The target was the UPF0342 protein SAMN06264849_10187 from Melghirimyces: MSEENVYDKAHELARTIRSSEEWKALAKTWEDVDKNPEHRRYIEQFRELSMELQALQMQGKDPSQEKGEEWNRLLQKIQSDSTLSKYLESERRFGQLMADINRIVSGPVEELYKNSRGK

The starting design was a 75-residue helical minibinder: SKPHEWPALLPIYIADRYGKDYAKGYIRKILKYSAKRRKLWKEVFSDKELRKKLSPENRKLLDELIEILDEIDNQ

The two are predicted to dock like this:
């Protein structure tokens, strides 16, 4: 027997996300980045290095001075270029949308454990 | 060897993307177990040449991060 269930609502949410202004901006700005191999390379390098640095930080380690300086150079390059900076801003906005959604859907479980812990 | 500016740029980048509270939580988590790292990062946050390049809002963020790291040091 068909009944309303959480998975049906999750699929509805996914469809709504695809029509959001945040998704449209991310898709459009990524298209602009992806057209230019040099632009794509900068974004890919920044993402890869950011992941490497984050992994080290979670292990309680600092990256080398050389890696930190390279991260800064890539970020400054991205922020100085209108195509790259528009993508980075669109990624931020979409990431915020997804974080907000996650907070909402995680609310019931968080409330359950918050009331139990006494922290 | 002394870290460049990136320790200050990282929390500024995170705060711009995810908000100041998230950035503070992240910095607290990655630095809570190493007094040596906390000392080094506070030196970067306090660098006068770096701070001159920053907005008032970002200088305030670094001040707040210094306070957090000082709290950890005093526990």
């Amino acid at each position: 027997m068909s009944e309303e269930n959480v998975y049906d609502k999750a699929h509805e949410l996914a469809r709504t996300i695809r029509s959001s202004e945040e998704w449209k901006a991310l898709a459009k700005t990524w298209e602009d980045v992806d057209k230019n191999p040099e632009h794509r390379r900068y974004i890919e390098q920044f993402r890869e290095l950011s992941m490497e640095l984050q992994a080290l930080q979670m292990q309680g380690k600092d990256p080398s001075q050389e890696k930190g300086e390279e991260w800064n150079r890539l970020l400054q390059k991205i922020q100085s270029d209108s195509t790259l900076s528009k993508y980075l801003e669109s990624e931020r906005r979409f990431g915020q949308l997804m974080a907000d959604i996650n907070r909402i859907v995680s609310g019931p479980v968080e409330e359950l454990y918050k009331n139990s812990r006494g922290k | 060897s002394k870290p460049h500016e990136w320790p200050a740029l990282l929390p500024i980048y995170i705060a711009d993307r995810y908000g100041k509270d998230y950035a503070k939580g992240y910095i607290r988590k990655i630095l809570k177990y190493s007094a040596k790292r906390r000392k080094l990062w506070k030196e970067v946050f306090s660098d006068k040449e770096l701070r001159k390049k920053l907005s008032p809002e970002n200088r305030k963020l670094l001040d707040e991060l210094i306070e957090i790291l000082d709290e950890i040091d005093n526990q």

The site was mostly helical. It included the target's F46, L53, M58, W71 and L88, polar residues such as Q54, Q57, E91 and R92, and a loop from G60 to S64. Structures and changes in binding all came from prediction, and none was measured in the lab. Each round edited the best binder so far, the incumbent. At first this was the starting design, which could not be placed on the target with confidence.

Round 1 changed R to Y at position 17, yielding a binder predicted to grip the target less firmly than the incumbent. The edit traded a flexible positive side chain on the binder's first helix for an aromatic ring. Neither version had a reliable pose, so contacts could not explain the drop.

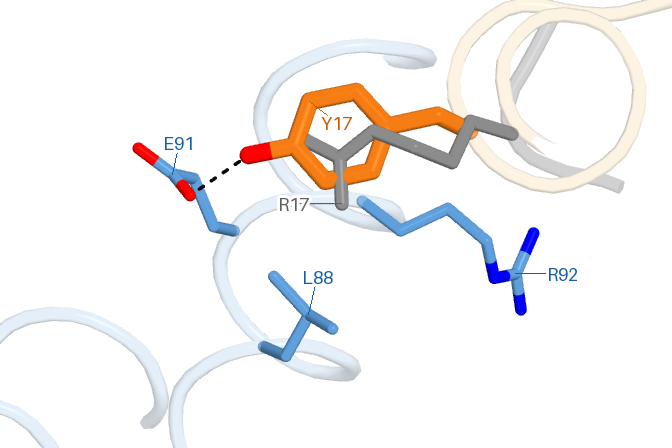
R to Y at position 17 near target L88, E91 and R92, with the old side chain gray, the new one orange and target residues blue. Only one of the repeated predictions is pictured each time, with dashes for its possible hydrogen bonds; only those that persist from model to model count as bonds in the text.

Round 2 tried Y to Q at position 13, and modeled binding fell. A broad ring on the first helix gave way to a smaller polar amide. Again the placement was too uncertain to interpret, and the starting design stayed.

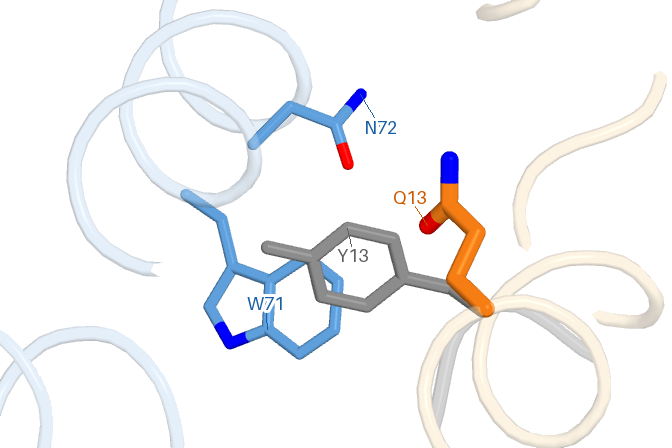
Y to Q at position 13 near target W71 and N72, with the old binder laid onto the new pose.

In round 3, the modeled complex suggested that W to H at position 41 tightened binding greatly. The binder now had a credible pose, in which H41, on its third helix, made a hydrogen bond to D62 in the target's loop. A compact polar ring may have suited that acidic neighbor better than bulky tryptophan, although there was no trustworthy earlier pose for comparison. This variant became the incumbent.

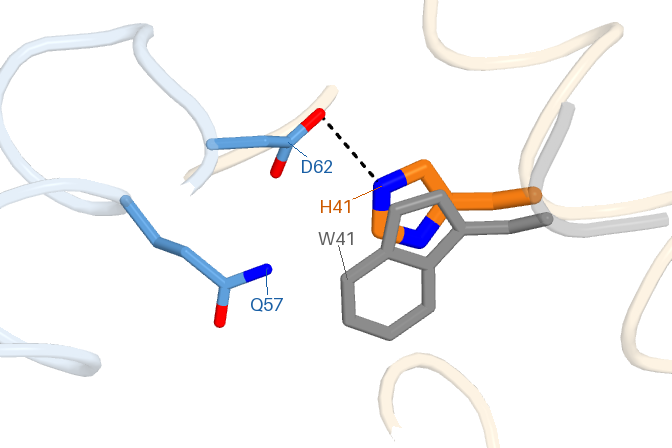
W to H at position 41, with target Q57 and D62.

Round 4 combined L to K at position 10, D to E at position 16 and Y to L at position 26, and binding was expected to decrease sharply. In the incumbent, L10 lay against target Q54 and W71, and D16 against target R92. Y26, on the second helix, rested on target Q54, Q57 and M58 and hydrogen-bonded to Q57. The variant had no dependable pose, and with all these contacts disturbed together, no single edit could be blamed.

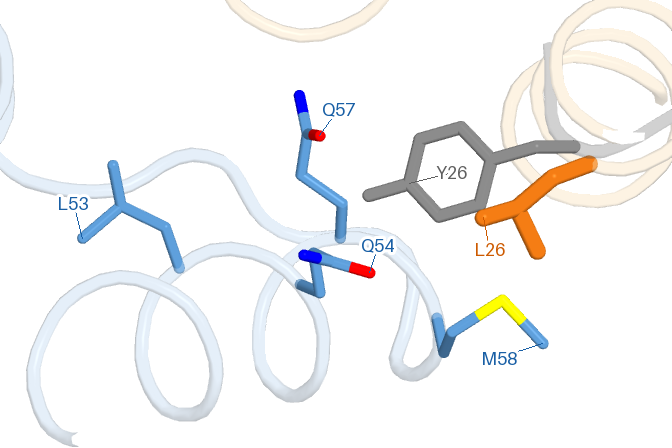
Y to L at position 26 near target L53, Q54, Q57 and M58, with the variant laid onto the earlier design's pose.

Round 5 evaluated D to V at position 16. This binder was predicted to bind much more weakly than the incumbent, and its placement became uncertain. Aspartate had put a negative charge beside the target's positive R92. Valine has no charge and is also poorly suited to helices, so either property could have contributed.

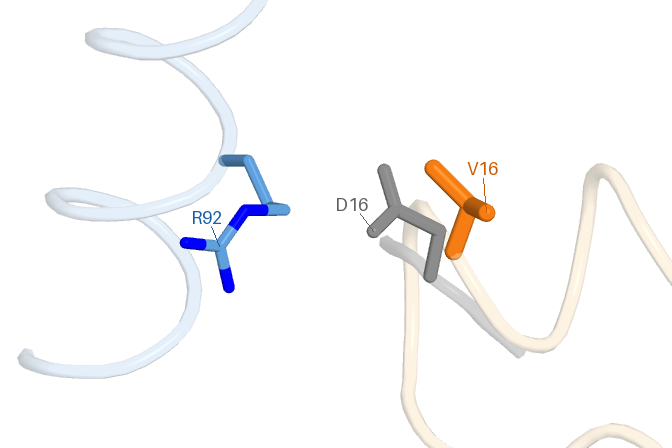
D to V at position 16 near target R92, with the variant laid onto the earlier design's pose.

Round 6 brought together L to E at position 10, Y to H at position 13 and D to N at position 16, giving a far weaker predicted grip. L10 and Y13 had both leaned on target W71, with Y13 also reaching target F46. The edits made this hydrophobic face more polar and removed the charge beside target R92. No convincing pose remained, but the individual effects could not be separated.

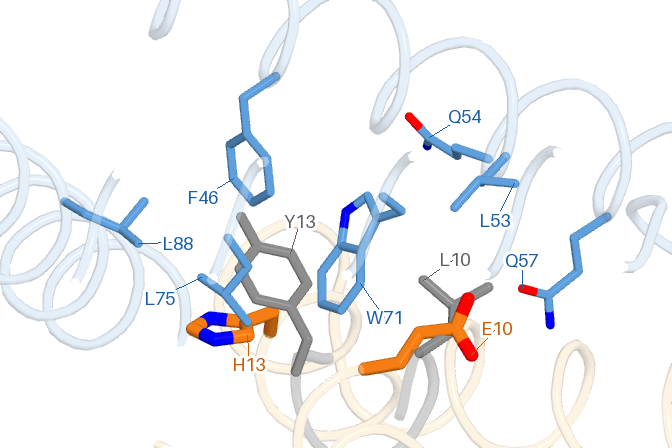
Y to H at position 13 and L to E at position 10, with target F46, L53, Q54, Q57, W71, L75 and L88.

Round 7 tried K to A at position 29, and computed binding dropped steeply. K29, on the second helix, had lain against target M58, whereas the alanine variant could not be placed reliably. Lysine carries a long hydrocarbon stem beneath its charge, and that stem probably gave the methionine a surface that alanine was too short to supply.

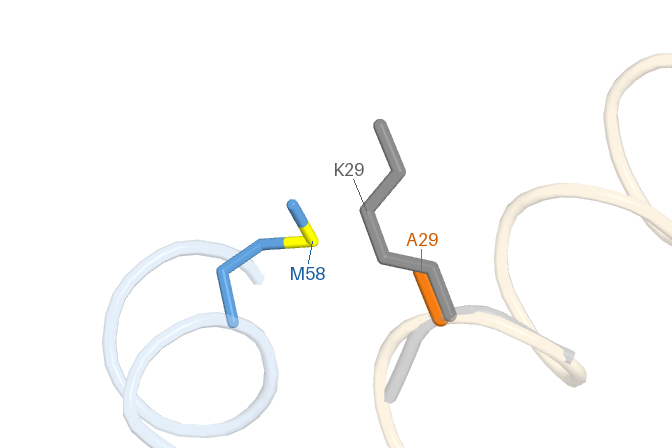
K to A at position 29 near target M58, with the variant laid onto the earlier design's pose.

For round 8, modeling indicated that I to L at position 30 loosened binding greatly. I30 had fitted against target Q57 and M58, and with leucine the pose became doubtful. The two residues have the same size and similar hydrophobicity but branch at different carbons, which suggested that shape mattered here.

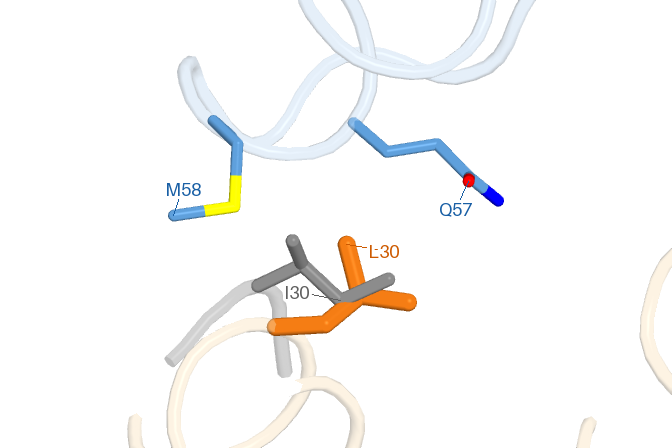
I to L at position 30, with target Q57 and M58.

Round 9 made Y to L at position 26 on its own, and binding was expected to fall far below the incumbent's. Leucine offered neither the flat ring that had covered target Q54, Q57 and M58 nor a group able to hydrogen-bond to Q57. The loss of a credible pose showed that this edit could have sufficed for round 4's result, though it did not clear the other two edits.

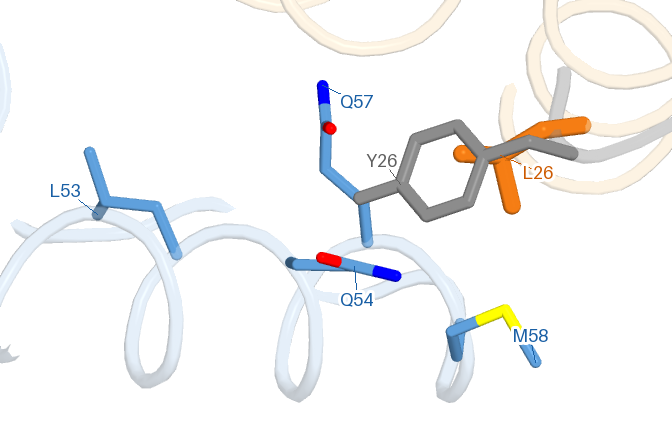
Y to L at position 26, with target L53, Q54, Q57 and M58.

Round 10 evaluated H to Y at position 4, K to E at position 60 and L to F at position 61. This binder was predicted to bind more strongly, and all three edits were carried forward. Y4 lay against target Q65, as H4 had, while binder positions 60 and 61, on the fifth helix, made no lasting target contact before or after.

Elsewhere, Y13 gained a hydrogen bond to target E91. Binder W6 lost its contact with target D62, H41 lost its hydrogen bond to that residue, and R37 lost one to the backbone of target K61. The interface seemed to have shifted, but no one edit could take the credit. Notably, the bond that appeared in round 3 was not needed for a better prediction.

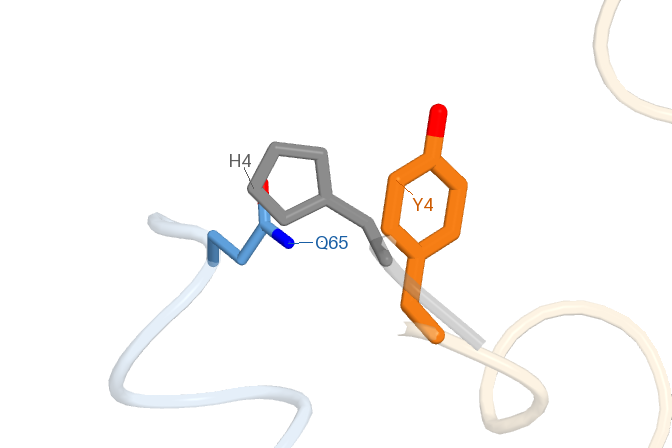
H to Y at position 4, with target Q65.

Round 11 changed Y to F at position 26, yielding a binder predicted to hold the target much less firmly than the new incumbent. Phenylalanine kept the ring and lacked only the hydroxyl, yet the pose was no longer reliable. This pointed to the hydroxyl, presumably through its hydrogen bond to target Q57, as an important part of tyrosine's role.

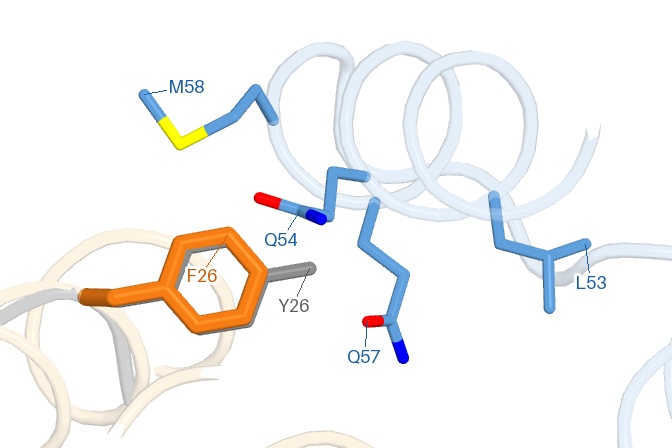
Y to F at position 26 near target L53, Q54, Q57 and M58, with the variant laid onto the earlier design's pose.

Round 12 tried Y to N at position 26, and modeled binding declined, though less severely than with phenylalanine. N26 still touched target Q57 but lost the hydrogen bond and the contacts with target Q54 and M58. Binder W6 picked up contacts with target Q65, E69 and N72, while L9 left target L75, K29 left target M58, and Y13 lost its bond to target E91. Taken together, the substitutions at position 26 implied a need for both the ring's reach and a polar tip.

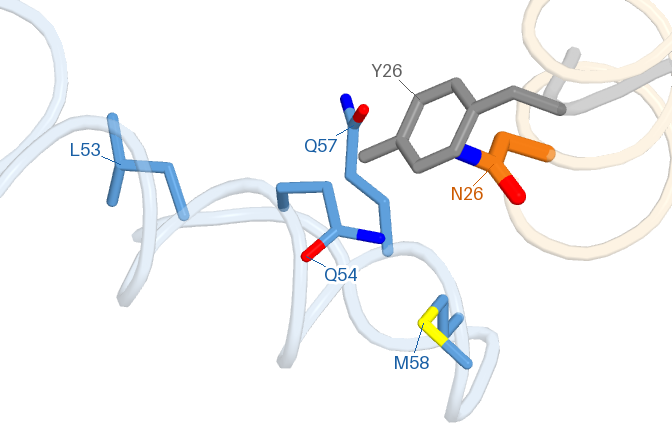
Y to N at position 26, with target L53, Q54, Q57 and M58.

In round 13, the modeled complex suggested that Q to E at position 75 tightened binding, and the edit was kept. This residue, at the binder's C-terminus, had no persistent contact with the target in either form. The added negative charge may have acted indirectly, but the contacts offered no explanation.

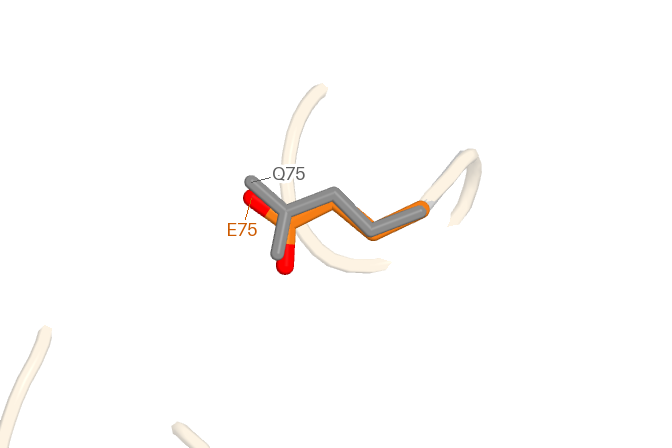
Q to E at position 75, with no target residue close enough to be drawn.

With D to K at position 16 in round 14, binding was expected to decrease sharply. A positive side chain replaced the acid beside target R92, and the binder could no longer be placed with confidence. Together with the valine result, this suggested that the negative charge was useful, since both removing and reversing it were costly.

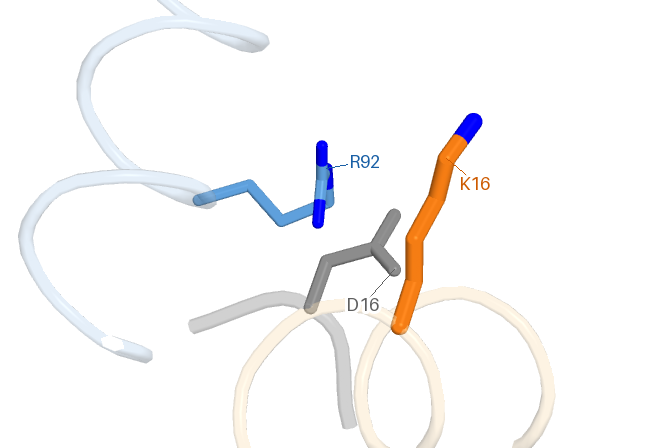
D to K at position 16, with target R92.

Round 15 evaluated Y to F at position 13. This binder was predicted to bind much more weakly, even though F13 kept the contacts with target F46 and W71 and added target L88. Binder W6 moved off target W71 toward Q57 and D62, L10 lost target L53, and R37 switched its backbone partner from target G60 to K61. The hydroxyl may have helped set the binder's position, perhaps through target E91, although that hydrogen bond was not seen consistently. An extra hydrophobic contact did not guarantee a better design.

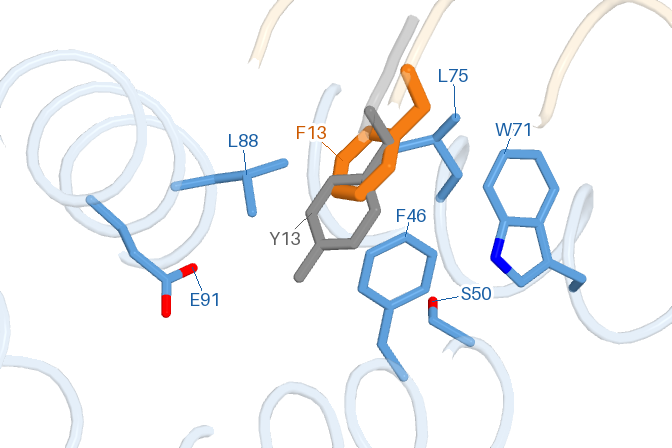
Y to F at position 13, with target F46, S50, W71, L75, L88 and E91.

Round 16 changed P to L at position 7, yielding a firmer predicted grip and a new incumbent. Proline had made no regular contact with the target, and leucine only grazed target Q57. Further along, the backbone of D16 gained a hydrogen bond to target Q96, while R37 stopped resting against target G60. Proline lacks the backbone NH used in helical hydrogen bonds, so the benefit may have come from a better-seated first helix more than from leucine's own contact.

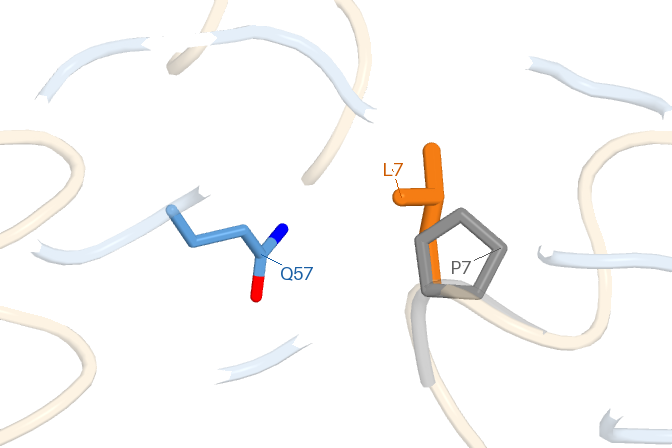
P to L at position 7, with target Q57.

Round 17 tried L to Y at position 9, and computed binding dropped steeply. Y9 kept leucine's contact with target W71 and also reached target N72. However, L10 lost target L53, and the D16 backbone lost its bond to target Q96. The larger ring may have nudged the first helix out of position, and the edit was not kept.

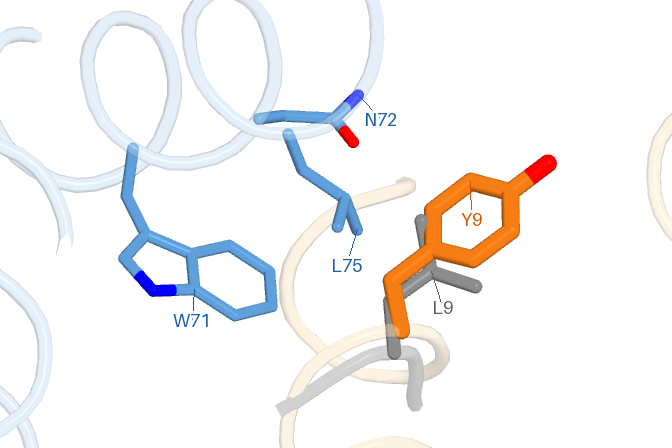
L to Y at position 9, with target W71, N72 and L75.

The best design overall was the incumbent from round 16: SKPYEWLALLPIYIADRYGKDYAKGYIRKILKYSAKRRKLHKEVFSDKELRKKLSPENREFLDELIEILDEIDNE

It carried Y4, L7, H41, E60, F61 and E75. Its predicted binding was far better than the starting design's, and its interface was modeled with confidence.

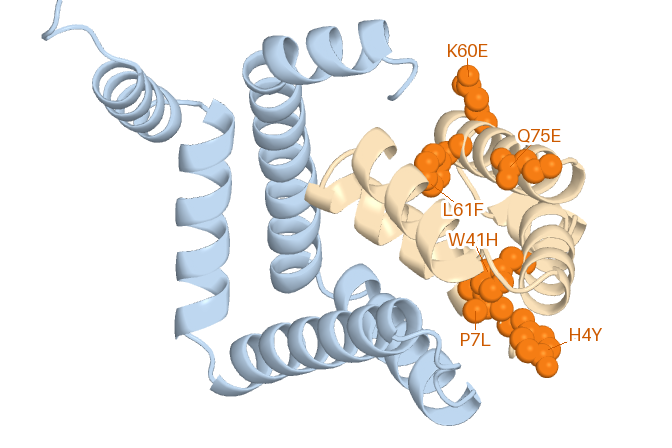
The whole final complex, with the target pale blue, the binder pale orange and the side chains that differ from the start as orange spheres.

For this target, the predictions favored a first helix that gathered W6, L9, L10 and Y13 around target W71, with W6 and L10 also on target L53 and Y13 on target F46. Leucine was preferred to tyrosine at position 9, and tyrosine to phenylalanine or glutamine at position 13. Polar contacts flanked this patch: W6 hydrogen-bonded to target Q65, Y13 and R17 engaged target E91, acidic D16 sat beside target R92, and the backbone at positions 15 and 16 met target Q96.

On the second helix, the predictions favored tyrosine at position 26, a long side chain at 29 and isoleucine at 30, together covering target Q54, Q57 and M58. On the third, R37 held the target's loop through the G60 backbone and a salt bridge to D62. Histidine was preferred to tryptophan at position 41, although it kept no direct contact. The things to avoid were proline at position 7, extra bulk at 9, a hydrophobic or positive residue at 16, and even mild-looking swaps that removed the hydroxyl at 13 or 26 or altered the branching at 30.